Engineer: The target is a bacterial T6SS transcription factor, a RovC-like DNA binding domain-containing protein.

Target sequence: MWRADVDARVLLVGARATTRLDATDIRRFDSRILPDADGEHVRFIAHGEIFRLDVVSGTVMSGPVHLTYLLAQDGRLAQQMDTIRRLEHRLAGTEPSAVERASRVIRSATALRARDARADGASLREIATELLEGGEWPGPGEYRKSAIRRLVAMGESLVRQGPLPILTW

Starting minibinder: MSEESFVEFILKLVDAFKFFKPDDDPEAYRELIERLRRQLRELKERTKGKFSPSLFRFLEMMIDMLEEGYRRR

Computed backbone of the complex, before any changes:
Amino acid sequence: MWRADVDARVLLVGARATTRLDATDIRRFDSRILPDADGEHVRFIAHGEIFRLDVVSGTVMSGPVHLTYLLAQDGRLAQQMDTIRRLEHRLAGTEPSAVERASRVIRSATALRARDARADGASLREIATELLEGGEWPGPGEYRKSAIRRLVAMGESLVRQGPLPILTW
Amino acid sequence: MSEESFVEFILKLVDAFKFFKPDDDPEAYRELIERLRRQLRELKERTKGKFSPSLFRFLEMMIDMLEEGYRRR
């Protein structure tokens, strides 16, 4: 377990619930939250970078919050300030992470492949078998069938529009 | 052919379109375009048969737009 008192890269924070549009909702990221008697230990990934918080007041589990950073004048201050700077940069969302960019590229390539397979007469089931990872056909609530339909439609849109939207992304 | 190779190739095209300033070094830009077309041709040869024609056409269009962007700027 990473803790702020033993690792300067773990940020000590208070979390106050808010409805403001600039609030941070940790749950929108890939996150793990471990509650205990002293608060919440949070690990999350924001745009390809791992961040760790020890929440000592309030909670991040109920919705968007404003974070208050708690800093001490000790040997860890410089590293904590650097970690805050990196976190605030990622929360501002000004640049997609390398992982997010790669994920979008893969989805576009998969959509074009699905469109080609459909145009060649492949069934939606055959396309799902080739292009989607695992799972049963059509899945609960037919979600795999709907996912393939969306990919084919996305591929048709990409063919019509051309690559400029991807290049300017 | 691994999907990682396609991902790397497309990301190079996106980065070139967003960040390369052809007026700074037009010969380097021309060499980049020639290298990208060669790499795409090699990808097409290695994946002959079952790979997506629309994906390759899409990649060709991306390179064409990079070349047009050079002439526009």
């Amino acid at each position: 377990m990473w803790r702020a008192d033993v690792d300067a890269r773990v940020l000590l924070v208070g979390a106050r619930a808010t409805t403001r549009l600039d609030a941070t909702d940790i749950r929108r990221f890939d996150s793990r939250i471990l509650p205990d008697a002293d608060g919440e230990h949070v690990r999350f990934i924001a745009h390809g970078e791992i961040f760790r918080l020890d929440v000592v007041s309030g909670t991040v589990m109920s919705g968007p919050v404003h974070l208050t950073y708690l800093l001490a004048q000790d040997g860890r201050l410089a590293q904590q300030m650097d970690t805050i700077r990196r976190l605030e940069h990622r929360l501002a969302g000004t640049e997609p992470s390398a992982v997010e960019r790669a994920s979008r590229v893969i989805r576009s390539a998969t959509a074009l492949r699905a469109r080609d397979a459909r145009a060649d007469g492949a069934s939606l089931r055959e396309i799902a078998t080739e292009l989607l990872e695992g799972g049963e056909w059509p899945g609960p609530g037919e979600y795999r069938k709907s996912a393939i339909r969306r990919l084919v439609a996305m591929g048709e849109s990409l063919v019509r529009q051309g690559p400029l939207p991807i290049l300017t992304w | 052919m691994s999907e990682e190779s396609f991902v790397e190739f497309i990301l190079k095209l996106v980065d070139a379109f967003k960040f390369f300033k052809p007026d700074d070094d037009p010969e380097a830009y021309r060499e980049l375009i020639e290298r990208l077309r060669r790499q795409l041709r090699e990808l097409k040869e290695r994946t002959k048969g079952k790979f997506s024609p629309s994906l390759f056409r899409f990649l060709e269009m991306m390179i064409d737009m990079l070349e047009e962007g050079y002439r526009r700027r």

Analyst: Every structure here, and every gain, loss or tie in binding, is computed rather than measured.

Engineer: Does binding survive the binder edit V14I intact?

Analyst: Yes, it is predicted to hold about level. Val14, in the binder's first helix, only grazes the target's Arg101, Ile166 and Leu167. The longer isoleucine rests against Ile166, but that brings no clear benefit, so the starting design remains the parent.

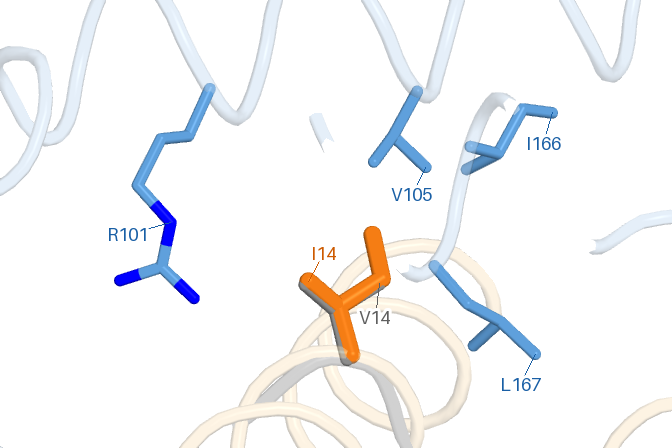
V14I near target Arg101, Val105, Ile166 and Leu167, with the old side chain gray, the new one orange and target residues blue. Each close-up shows one of several predicted models, with close polar atoms joined by dashes; the text counts only contacts that most of the models share.

Engineer: Does S52E do anything to binding at all?

Analyst: Yes, it weakens predicted binding. Ser52, in the loop before the binder's third helix, lies against target Arg113 and hydrogen-bonds to Asp116. The mutant has no reliable pose, perhaps because glutamate brings a negative charge up to that aspartate.

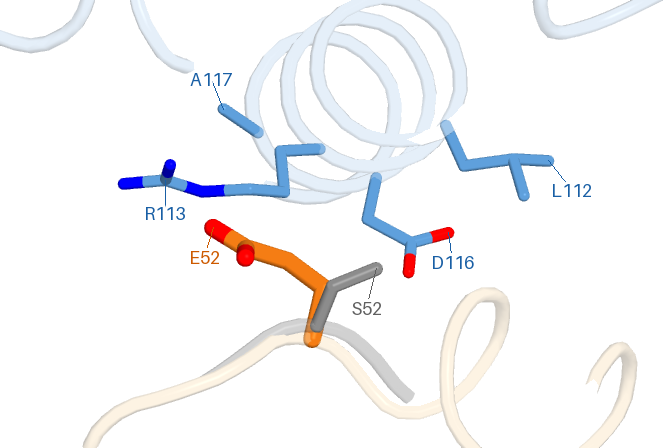
S52E beside target Leu112, Arg113, Asp116 and Ala117.

Engineer: Would L11M with S52D tighten or loosen the grip on the target?

Analyst: Loosen it, by prediction. The parent's Leu11, in helix 1, sits against target Arg101, Ala102 and Val105, and the mutant cannot be placed with confidence. A second acid near target Asp116 is suspect, but the methionine could also be responsible.

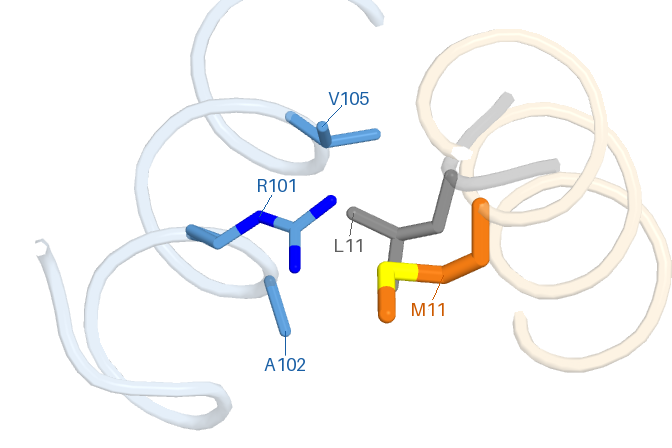
L11M on the parent's pose, with target Arg101, Ala102 and Val105.

Engineer: Is the F17Y and F51Y mutant likely to gain or lose affinity?

Analyst: It is predicted to gain, and becomes the parent. In helix 1, Tyr17 keeps phenylalanine's contacts with target Leu164 and Leu167. Loop residue 51, previously without a lasting contact, now leans on target Arg113, a common pairing for tyrosine. Binder Asp15 also meets target His47, and binder Phe20 reaches Gly48 and Ile50, though binder Ser54 loses its hydrogen bond to Arg115. Neither edit can take sole credit.

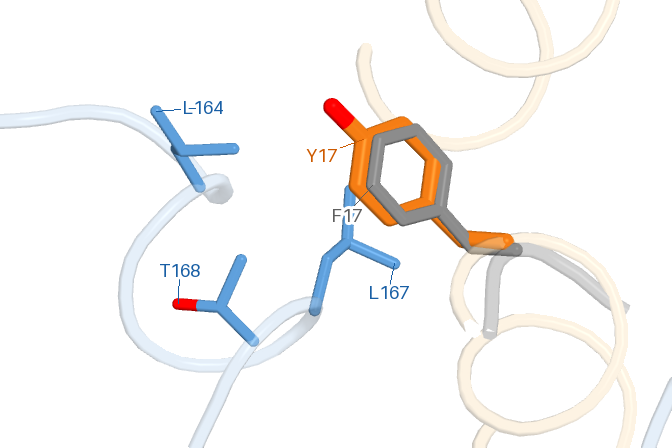
F17Y with target Leu164, Leu167 and Thr168.

Engineer: Does binding come through L13D and D15R intact?

Analyst: No, it is expected to weaken, and no dependable pose emerges. In helix 1, Leu13 just brushes target Leu167, while Asp15 hydrogen-bonds to target His47 and forms a salt bridge with Arg101. Arginine could turn that attraction into repulsion, and aspartate at 13 could unsettle the helix.

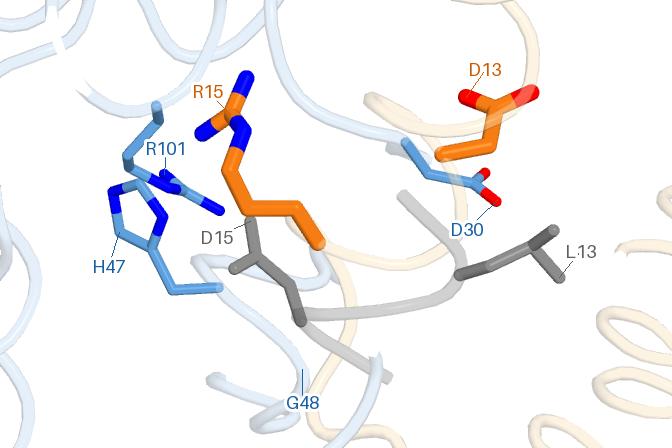
D15R and L13D on the parent's pose, with target Asp30, His47, Gly48 and Arg101.

Engineer: Does L55F affect binding at all?

Analyst: Yes, the prediction is weaker binding. Leu55, in helix 3, nestles against target Ala109 and Leu112. Phenylalanine is also hydrophobic, yet the mutant finds no convincing pose, which suggests that shape matters here.

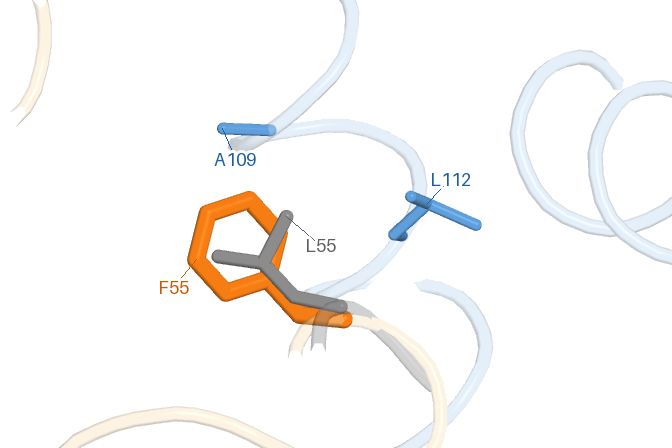
L55F facing target Ala109 and Leu112.

Engineer: Would L55W tighten or loosen the grip?

Analyst: Loosen it, in the model, and again the pose is uncertain. Where leucine fits against the target helix bearing Ala109 and Leu112, a broad, rigid double ring probably struggles.

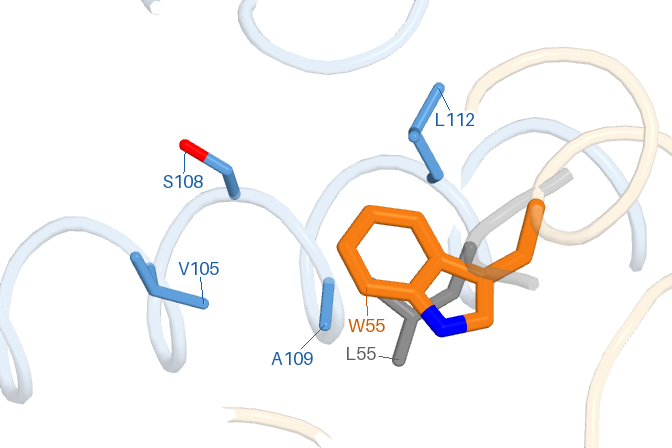
L55W near target Val105, Ser108, Ala109 and Leu112.

Engineer: Should Y17G with P53Y gain or lose affinity?

Analyst: It is likely to lose, with no trustworthy pose. Glycine removes the ring that covers target Leu164 and Leu167, and tends to destabilize helices. The other edit replaces the proline that starts helix 3 and touches target Asp116. Their effects cannot be separated.

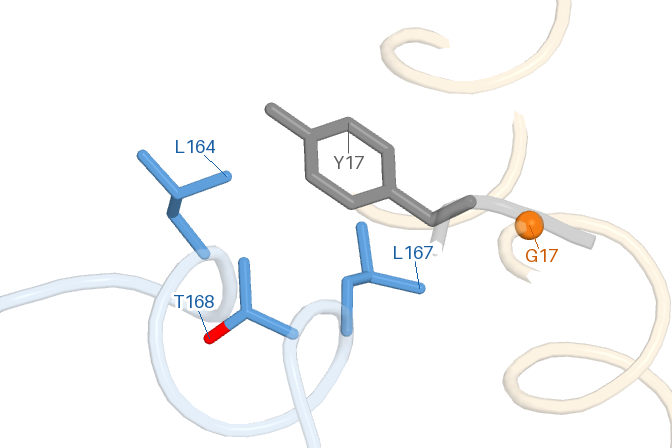
Y17G opposite target Leu164, Leu167 and Thr168.

Engineer: Does binding survive E31Q with L55M?

Analyst: It weakens, according to the prediction. Glu31, in helix 2, has salt bridges to target Arg32 and Arg43, which neutral glutamine gives up. Met55 still meets target Ala109 and Leu112, but the binder shifts, parting its Asp15, Phe19 and Phe20 from target His47, Arg90 and Gly48, respectively. Either the lost charge or the altered shape could be the cause.

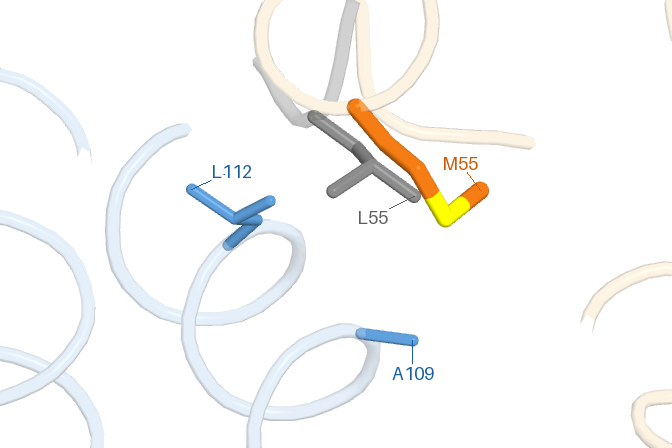
L55M with target Ala109 and Leu112.

Engineer: Do Y51N and L55F together do anything to binding?

Analyst: Yes, they lower the computed affinity. Asn51 hardly reaches target Arg113, which the tyrosine lay against. Phe55 does contact target Ala109 and Leu112 this time, but the binder moves and sheds the same contacts with His47, Arg90 and Gly48. L55F is unfavorable alone, so the asparagine's share is unclear.

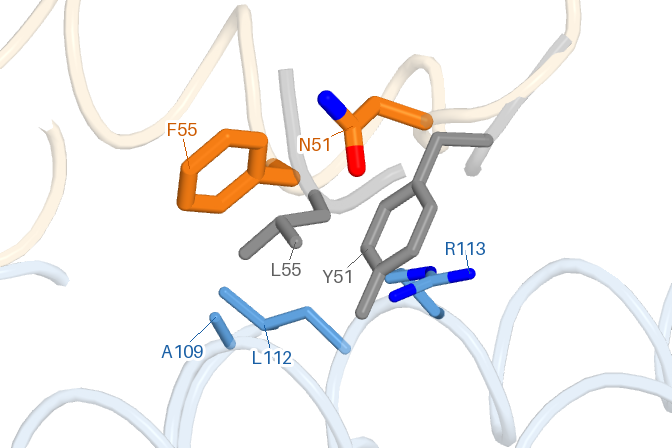
L55F and Y51N with target Ala109, Leu112 and Arg113.

Engineer: Would L11N plus D24N tighten or loosen the grip?

Analyst: Loosen it greatly, the prediction says, leaving no credible pose. A small polar asparagine is probably a poor substitute for Leu11 against target Val105 and Arg101. The binder's loop also loses the charge behind Asp24's salt bridge with target Arg9, so both edits may contribute.

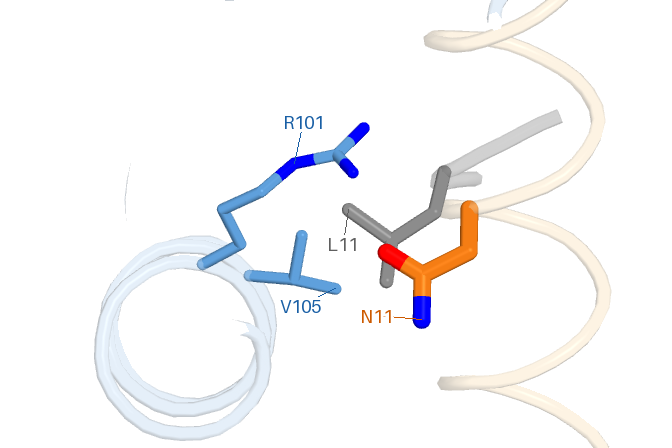
L11N on the parent's pose, with target Arg101 and Val105.

Engineer: Is the S52T mutant likely to gain or lose affinity?

Analyst: Likely to gain, so it is the new parent. Oddly, threonine only skims target Arg113 and Asp116, without serine's hydrogen bond. Its neighbors do more: binder Lys50 makes a backbone hydrogen bond to Arg113 and touches target Glu130, and binder Tyr51 meets Asp116. Meanwhile, binder Asp15 and Phe20 give up contacts around target His47 to Ile50. The branched side chain may settle the loop into a better position.

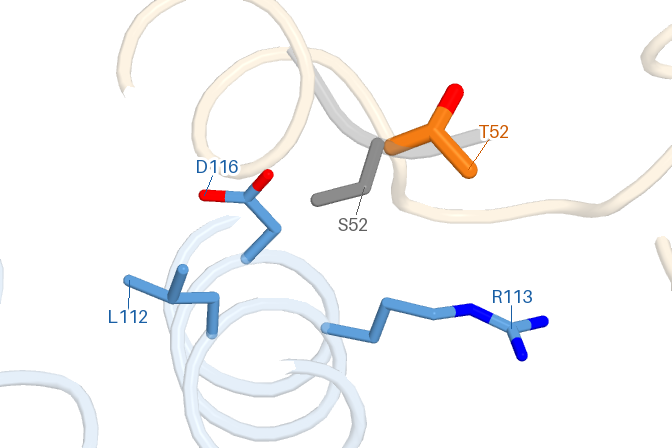
S52T beside target Leu112, Arg113 and Asp116.

Engineer: Does binding stay intact with V14I and L32K?

Analyst: Yes, and it is predicted to improve, so both edits carry forward. Ile14 lies against target Ile166 and Leu167, as valine does in this parent. Position 32, in helix 2, has no consistent target contact either way. Binder Thr52 settles onto target Arg113, while binder Lys18 nears the like-charged Arg90. These contacts hardly explain the gain, and V14I alone was neutral in an earlier parent.

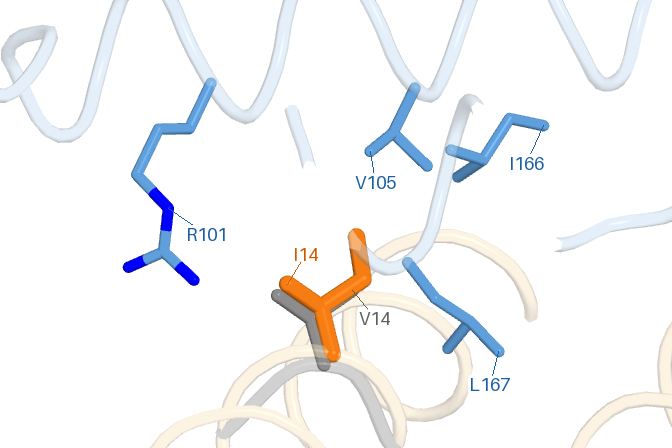
V14I with target Arg101, Val105, Ile166 and Leu167.

Engineer: Does L59M with M61Q change binding at all?

Analyst: Yes, it strengthens modelled binding, and this mutant becomes the parent. Both edits lie in helix 3. Position 59 makes no stable target contact before or after, and Gln61 rests on target Pro163 as methionine did. Elsewhere, binder Glu3 gains a salt bridge to target Arg113 and binder Phe20 returns to Ile50, although binder Lys18 approaches the positive Arg101. The benefit may be indirect, and cannot be assigned to one edit.

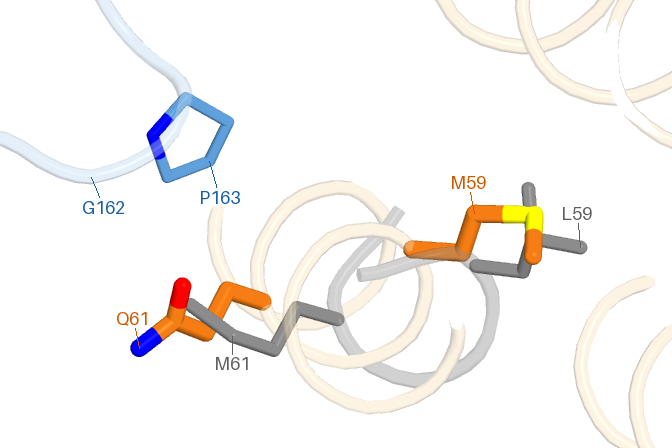
M61Q and L59M, with target Gly162 and Pro163.

Engineer: Would E3D with P53R tighten or loosen the grip?

Analyst: Neither, likely, so the parent stays. Asp3, early in helix 1, preserves the salt bridge to target Arg113. Where Pro53 merely grazed target Asp116, Arg53 lies against it, adds a backbone hydrogen bond and pairs with Asp120. It also sits near the positive target Arg115, and binder Phe20 leaves Ile50, which may cancel those gains.

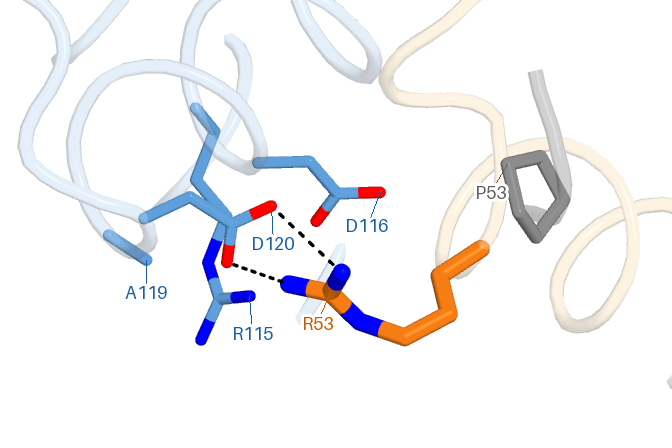
P53R among target Arg115, Asp116, Ala119 and Asp120.

Engineer: Should E3F with P53K gain or lose affinity?

Analyst: Probably neither; predicted affinity holds, and the edits are not kept. Phe3 trades the salt bridge for packing against target Ile106, Ala109 and Arg113, and Lys53 makes a backbone hydrogen bond to Asp116. Binder Phe20 and Lys50, however, lose touch with target Ile50 and Glu130.

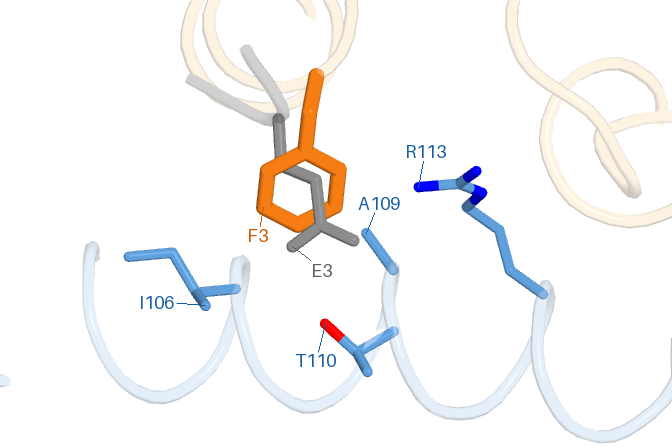
E3F near target Ile106, Ala109, Thr110 and Arg113.

Engineer: Does binding survive E3F with S5R intact?

Analyst: Yes, with about the same computed affinity and no change of parent. Phe3 again swaps the salt bridge for target Ile106 and Ala109, and binder Phe20 again slips off Ile50. Position 5, in helix 1, has no regular target partner as serine or arginine.

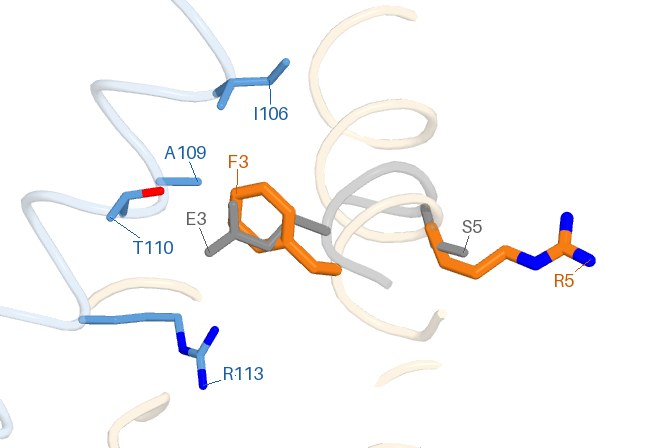
E3F and S5R, with target Ile106, Ala109, Thr110 and Arg113.

Engineer: Do E3F and M65L do anything to binding?

Analyst: Not really, they are predicted to be neutral, and the parent stands. Leu65, in helix 3, covers target Pro163, Leu164 and Leu167 just as methionine does, so either hydrophobic side chain seems to serve. Phe3 makes the same swap, while binder Phe20 and Lys50 lose their contacts with target Ile50 and Glu130.

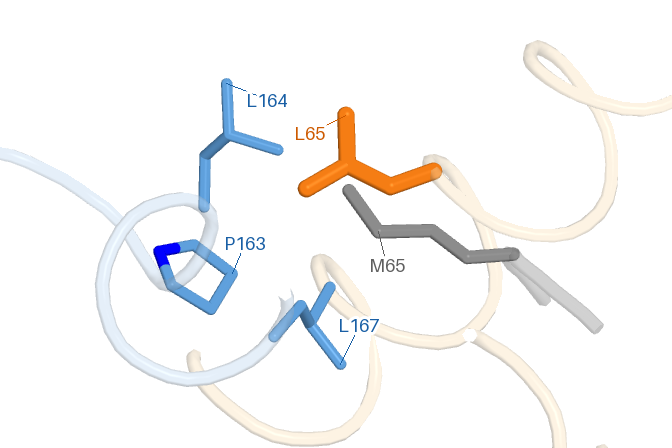
M65L against target Pro163, Leu164 and Leu167.

Engineer: Which design comes out best overall?

Analyst: The current parent, carrying V14I, F17Y, L32K, F51Y, S52T, L59M and M61Q. It is predicted to bind far better than the starting design, with a confidently modelled interface.

Its sequence: MSEESFVEFILKLIDAYKFFKPDDDPEAYREKIERLRRQLRELKERTKGKYTPSLFRFMEQMIDMLEEGYRRR

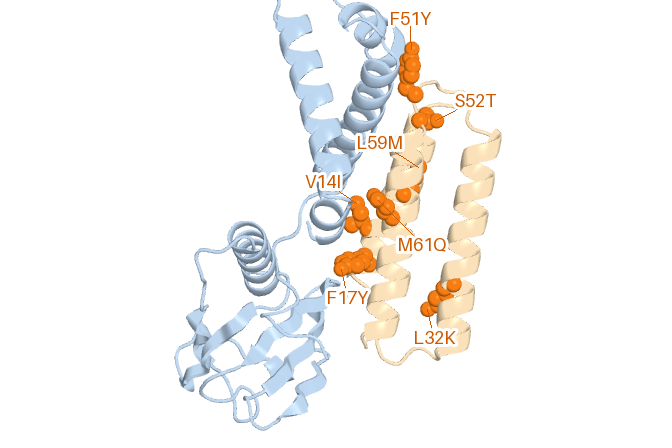
The final complex, with the target pale blue, the binder pale orange and the side chains changed from the start as orange spheres.

Engineer: What does this target want from a binder?

Analyst: The predictions favor hydrophobic side chains over two patches. Binder Val7, Ile10, Leu11 and Leu55 cover the target helix from Arg101 to Arg113. Binder Ile14, Tyr17, Phe58, Met62 and Met65 cover the stretch from target Leu158 to Leu167. Leucine is preferred at 55, while 65 accepts leucine or methionine.

Around that core, they favor tyrosine at binder position 51, against target Arg113, and a small uncharged residue at 52, with threonine ahead of serine. Binder Ser54 hydrogen-bonds to target Asp116, and binder Asp15 pairs with Arg101. Binder position 3 takes an acid or phenylalanine, and 53 tolerates a positive residue.

The clearest things to avoid are aromatic rings at binder position 55 and glutamate at 52. On the weaker evidence of paired edits, the predictions also discourage aspartate at 52, a polar residue at 11, glycine at 17, and removing or reversing the negative charges at 15, 24 and 31 that meet the target's arginines.